The target is ribose 1,5-bisphosphate phosphokinase PhnN from an Alphaproteobacteria bacterium.

Target sequence: MSGALFLIVGPSGAGKDTLIAGARNYLSEGYAFPRRTITRPVQSGGEDHIAANVAAFEAQERAGAFALSWRAHGVAYGIPTNIVEYLANGTHVVINVSRTVVADAKARFAPTRVILVTASPTVLRERLQARGREAPDGIDERLNRAQPVTADAVVVNDGALEPAVEAFVTALKG

Starting minibinder sequence: SELEELYRIFARFMPPDPAAEAARRVLAIIERGGGNRELIEVFAHYSGYFESEEAEILAWLRVQRVRDRVRAAQ

All structures and effects on binding described here come from computation rather than measurement.

## Step 1: E51Q

E51Q is expected to make little difference to binding. Glu51, in a binder loop, forms a hydrogen bond involving backbone atoms with target Arg142, whereas the similarly sized but neutral Gln51 only grazes that residue. Neither the bond nor the charge appears essential. The starting design remains the current lead.

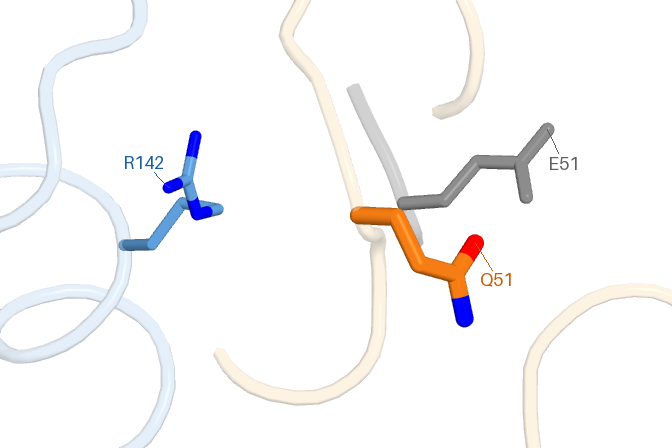
E51Q beside target Arg142, with the old side chain in gray, the new one in orange and the target's residues in blue. Each close-up shows one of several predicted models, with close polar atoms joined by dashes; some don't hold up in repeat predictions, and the text doesn't count them.

## Step 2: E53K

E53K is expected to hurt binding severely. Glu53, on binder helix 4, forms a salt bridge with target Arg125, and the variant cannot be placed reliably on the target. Lysine would exchange that attraction for repulsion, which may account for the loss. The swap is dropped.

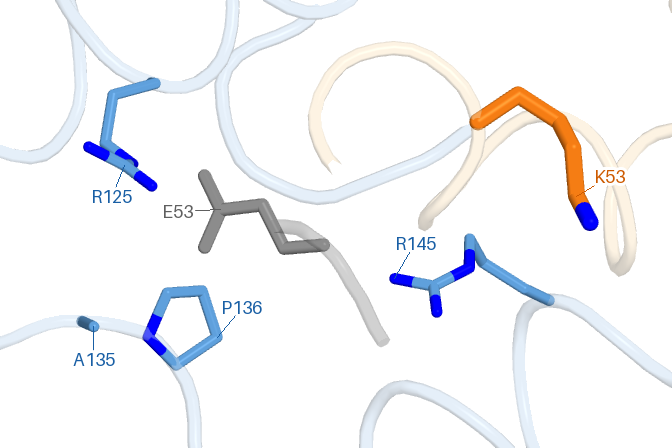
E53K laid onto the earlier design's pose, with target Arg125, Ala135, Pro136 and Arg145.

## Step 3: E41K

The charge reversal E41K is expected to help, and the variant becomes the current lead. On binder helix 3, Glu41 rests against target Val154, while Lys41 reaches both Val154 and Val156. Lysine has a longer hydrocarbon stem than glutamate, which plausibly lets it cover these nonpolar strand residues while keeping its charged tip in water.

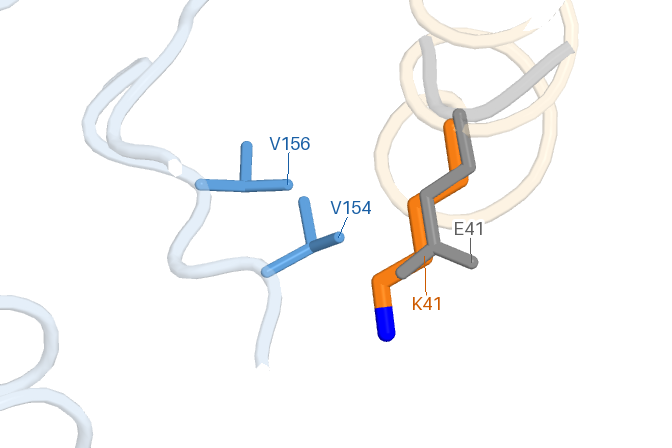
E41K with target Val154 and Val156.

## Step 4: K41V/F43N/A44L

Together, K41V/F43N/A44L are expected to hurt considerably. All three swaps lie on binder helix 3, where Lys41 covers target Val154 and Val156, Phe43 brushes Pro121, and Ala44 lightly meets Leu116 and Thr118. No dependable binding pose emerges for the variant. Shorter reach at 41, loss of a ring at 43 and added bulk at 44 could each contribute, and none is kept.

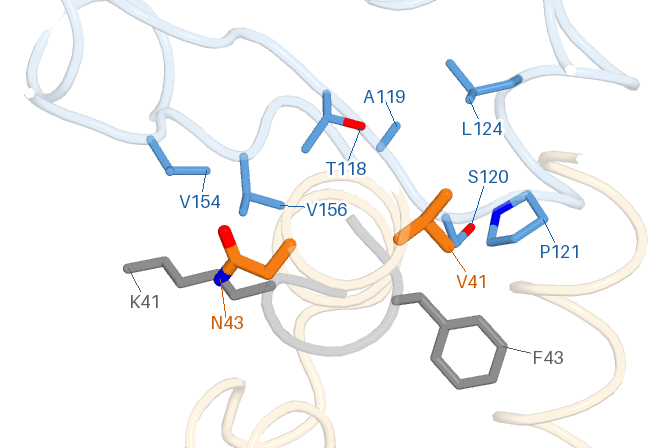
F43N and K41V laid onto the earlier design's pose, with target residues including Thr118, Pro121, Val154 and Val156.

## Step 5: F50R/E53D

F50R/E53D is also expected to hurt greatly. Phe50, in a binder loop, has no lasting contact with the target, while Glu53 pairs with target Arg125. The variant's placement is uncertain. Arginine adds a positive charge near an arginine-rich stretch of the target, and aspartate shortens the acid at 53, but this step cannot separate their effects. The current lead stands.

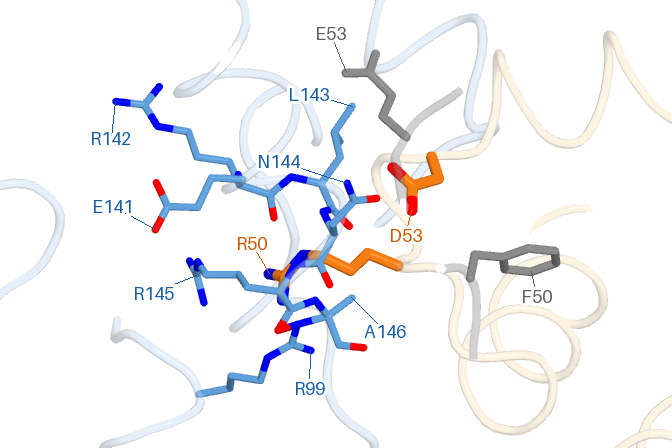
E53D and F50R laid onto the earlier design's pose, with target residues including Arg99, Glu141, Arg142 and Arg145.

## Step 6: Y49F

On its own, Y49F is expected to hurt badly and is not retained. Tyr49, at the end of binder helix 3, makes no consistent target contact, yet removing its hydroxyl leaves the binder without a well-defined pose. The contacts do not explain this result.

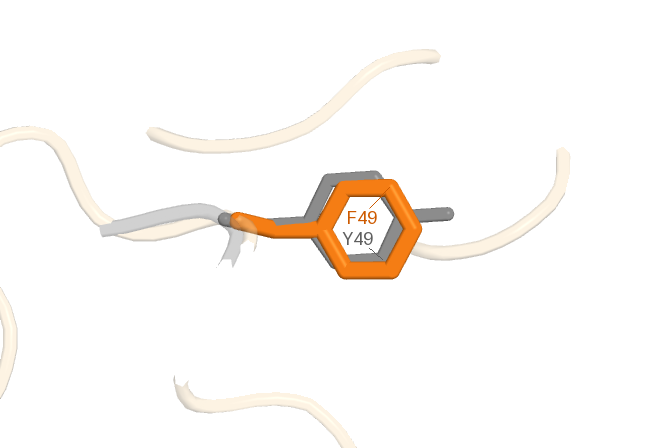
Y49F laid onto the earlier design's pose, with no target residue close enough to be drawn.

## Step 7: I57M

I57M is expected to hurt binding, so the current lead is unchanged. Ile57, on binder helix 4, lies against Pro121 and Arg125 of a target helix, and the methionine variant has no trustworthy pose. Methionine is also nonpolar, but its longer, flexible chain may fit this surface less well than a compact, branched one.

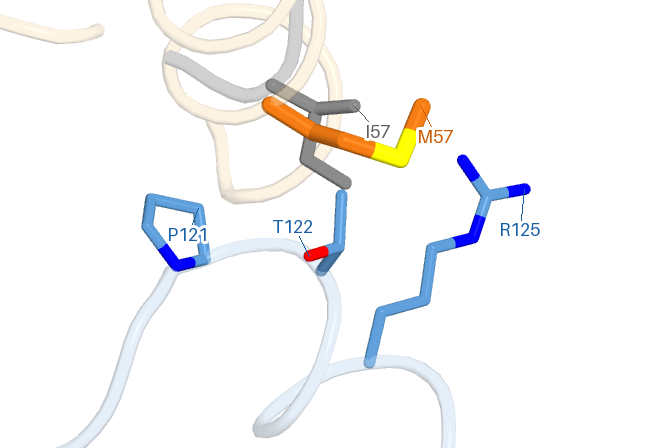
I57M with target Pro121, Thr122 and Arg125.

## Step 8: E53D

Made alone, E53D is expected to hurt substantially. The acid that pairs with target Arg125 keeps its charge but loses one methylene group, and the binder no longer settles into a clear pose. Reach therefore seems to matter as well as charge. This swap would be enough to account for step 5, although that does not clear F50R. Glu53 stays.

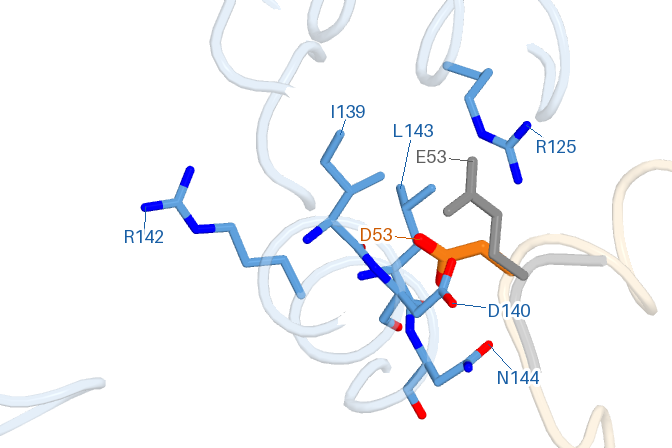
E53D laid onto the earlier design's pose, with target residues including Arg125, Asp140 and Arg142.

## Step 9: F10L/R37N/L61I

The combination F10L/R37N/L61I is expected to help, and all three swaps enter the current lead. Position 10, on binder helix 1, has no regular target contact with either side chain. Asn37 on helix 3 meets target Val156 as Arg37 does, and Ile61 on helix 4 meets Thr122 as Leu61 does. Unchanged partners leave the gain unexplained, and no single swap can be credited.

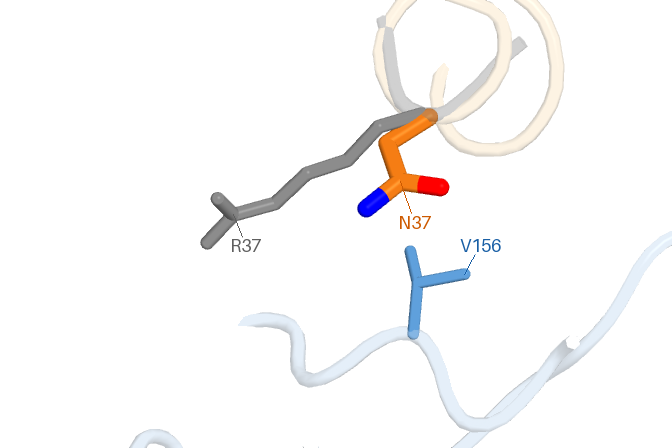
R37N beside target Val156.

## Step 10: I40L

Although conservative, I40L is expected to hurt sharply. Ile40, on binder helix 3, nestles among target Ala119, Ser120, Val156 and Asp158, and with leucine the binding pose becomes unreliable. The two residues have the same atoms, but leucine branches farther from the backbone, which suggests that this site selects for shape. Ile40 is kept.

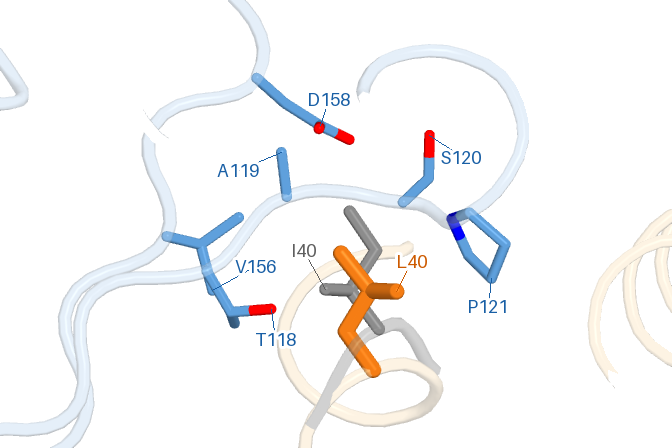
I40L with target residues including Ala119, Ser120, Val156 and Asp158.

## Step 11: N37R/Y49F

N37R/Y49F is expected to hurt and is set aside. The binder's restored Arg37 touches target Val156 just as Asn37 does, and position 49 has no sustained target contact before or after. Elsewhere, binder Ser47 gains a backbone hydrogen bond with target Arg145, and binder Glu53 regains the Arg125 salt bridge, which the current lead lacks. These gains do not explain the decline, but they show that added polar contacts need not improve a design.

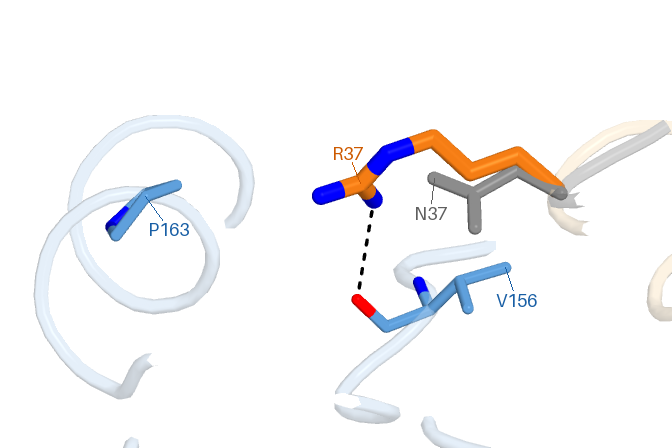
N37R with target Val156 and Pro163.

## Step 12: N36H/S47F

The helix 3 pair N36H/S47F is expected to hurt heavily. Binder Asn36 and Ser47 only skim target Asp158 and Arg145, respectively. In the variant, His36 hydrogen-bonds to Asp158 and Phe47 lies against Arg99 and Arg145, but the whole binder shifts. The larger side chains may gain their contacts at the expense of the wider fit. Neither is carried forward.

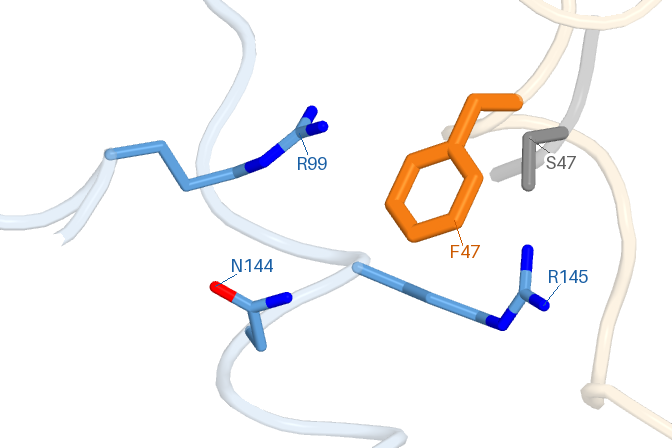
S47F with target Arg99, Asn144 and Arg145.

## Step 13: I57V

I57V is expected to leave binding essentially unchanged. Binder Val57 keeps the contacts that Ile57 makes with target Pro121 and Arg125. Both residues branch at the first side-chain carbon and methionine does not, so a compact, branched shape may matter more here than isoleucine's extra carbon. The current lead retains Ile57.

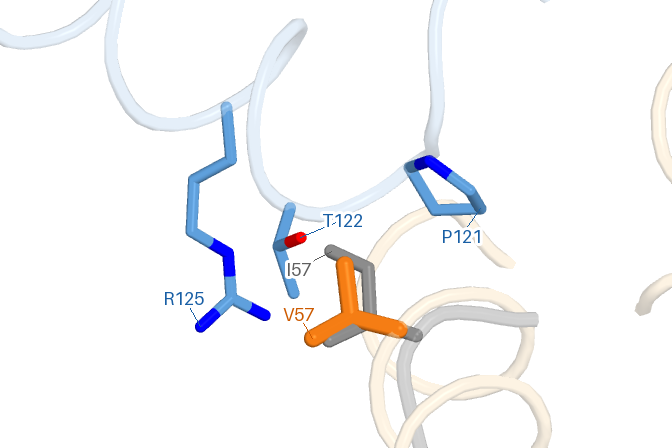
I57V with target Pro121, Thr122 and Arg125.

## Step 14: A44L

A44L alone is expected to hurt a great deal. In the current lead, binder Ala44 sits against Thr118 on a target strand, and the leucine variant finds no convincing pose. There is probably too little room for a larger side chain. The same crowding could have contributed in step 4, and Ala44 stays.

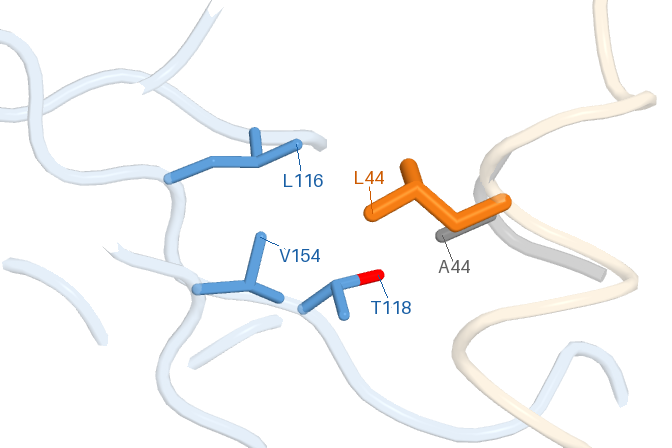
A44L with target Leu116, Thr118 and Val154.

## Step 15: A44S/E56P/I57L

With A44S/E56P/I57L, the expected effect is again to hurt severely. In the current lead, Ala44 contacts target Thr118, Glu56 contacts Pro121, and Ile57 contacts Pro121 and Arg125. The variant's pose is poorly defined. Proline could disrupt binder helix 4, serine brings a hydroxyl into a close contact, and leucine alters the branching at 57. The cause cannot be assigned, and all three are discarded.

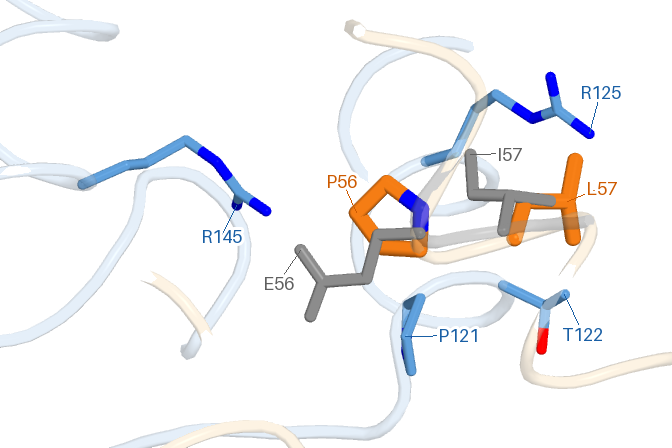
I57L and E56P laid onto the earlier design's pose, with target Pro121, Thr122, Arg125 and Arg145.

## Step 16: K41E/E53Y

K41E/E53Y is expected to hurt strongly, leaving the current lead in place. Returning binder position 41 to glutamate keeps the contact with target Val154 but gives up Val156, undoing step 3. Binder Glu53 here lies near the like-charged target Asp137. Tyr53 removes that repulsion, lies against Ala135, Pro136, Asp137 and Arg145, and forms a backbone hydrogen bond with Asp137 and a hydrogen bond with Glu141. These additions do not rescue the variant, though the tyrosine's own effect is not isolated.

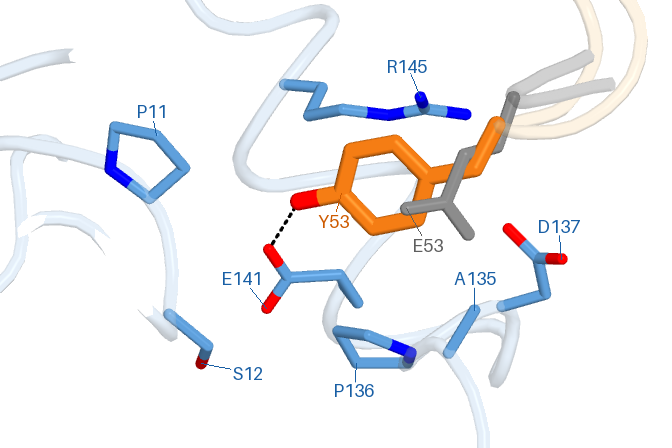
E53Y with target residues including Ala135, Pro136, Asp137, Glu141 and Arg145.

## Step 17: Y49F/E56K

Y49F/E56K is expected to help, and this variant becomes the current lead. Unlike Tyr49, binder Phe49 now lies along Ala146, Gln147 and Pro148 of a target loop, while Lys56 keeps the Pro121 contact made by Glu56. Binder His45 also comes to rest on target Pro148 and hydrogen-bonds to the Val149 backbone, including through its own backbone.

A nonpolar ring suits the proline and neighbouring carbon atoms, and engaging this loop plausibly underlies the gain. However, Y49F is unfavorable in step 6 and in the pair at step 11, so any benefit seems to depend on context, perhaps on Lys56, which is not tried alone.

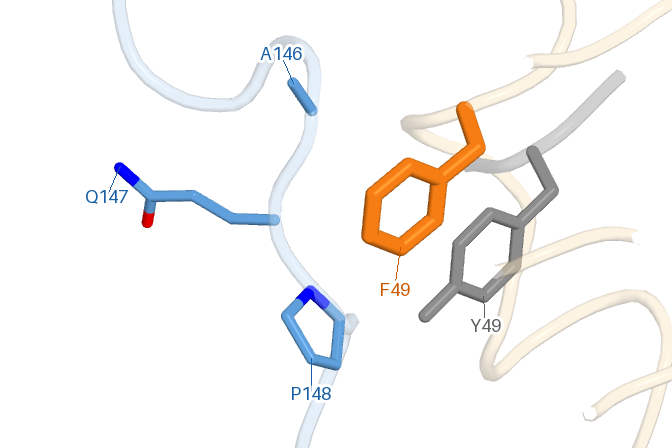
Y49F with target Ala146, Gln147 and Pro148.

## The resulting design

The best design overall carries F10L/R37N/E41K/Y49F/E56K/L61I. It is predicted to bind far better than the starting design, and its interface is modelled with confidence.

Final sequence: SELEELYRILARFMPPDPAAEAARRVLAIIERGGGNNELIKVFAHYSGFFESEEAKILAWIRVQRVRDRVRAAQ

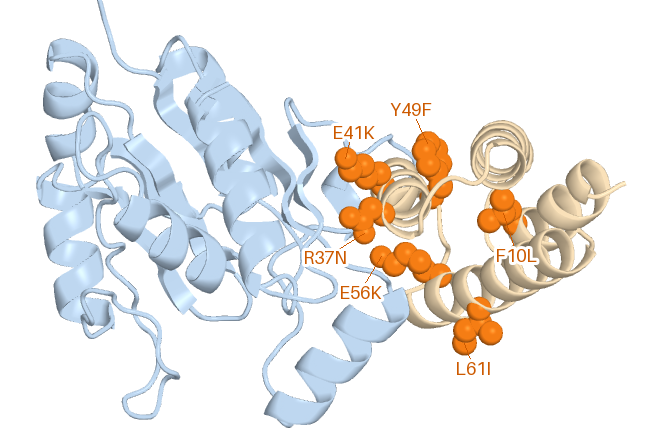
The whole final complex, with the target in pale blue, the binder in pale orange and the side chains that differ from the start as orange spheres.

## What the target favors

On binder helix 3, the predictions favor isoleucine at 40, fitted among target Ala119, Ser120, Val156 and Asp158, and the long lysine stem at 41 across Val154 and Val156. Position 44 is best left as a small alanine, and Asn37 suffices against Val156. Toward the end of the helix, His45 and Gly48 hydrogen-bond to the target backbone at Val149 and Ala146, and Phe49 covers the loop from Ala146 to Pro148. That phenylalanine is favored only in the design that also has Lys56.

On binder helix 4, the predicted interface centres on target Pro121, Thr122 and Arg125. Position 57 suits a compact, branched isoleucine or valine, accompanied by Lys56 on Pro121, Trp60 across Ser120 to Thr122, and Ile61 on Thr122. Glu54, which is never varied, supplies the salt bridge to Arg125. Glutamate is also preferred at 53 over every alternative tried, although it ends up near the like-charged target Glu141, so its early salt bridge may not be the whole reason.

The predictions argue against leucine at 40 or 44, methionine at 57, and lysine or aspartate at 53. They also caution against enlarging side chains simply to add contacts, since the variants containing Phe47 or Tyr53 gain contacts and still fare much worse.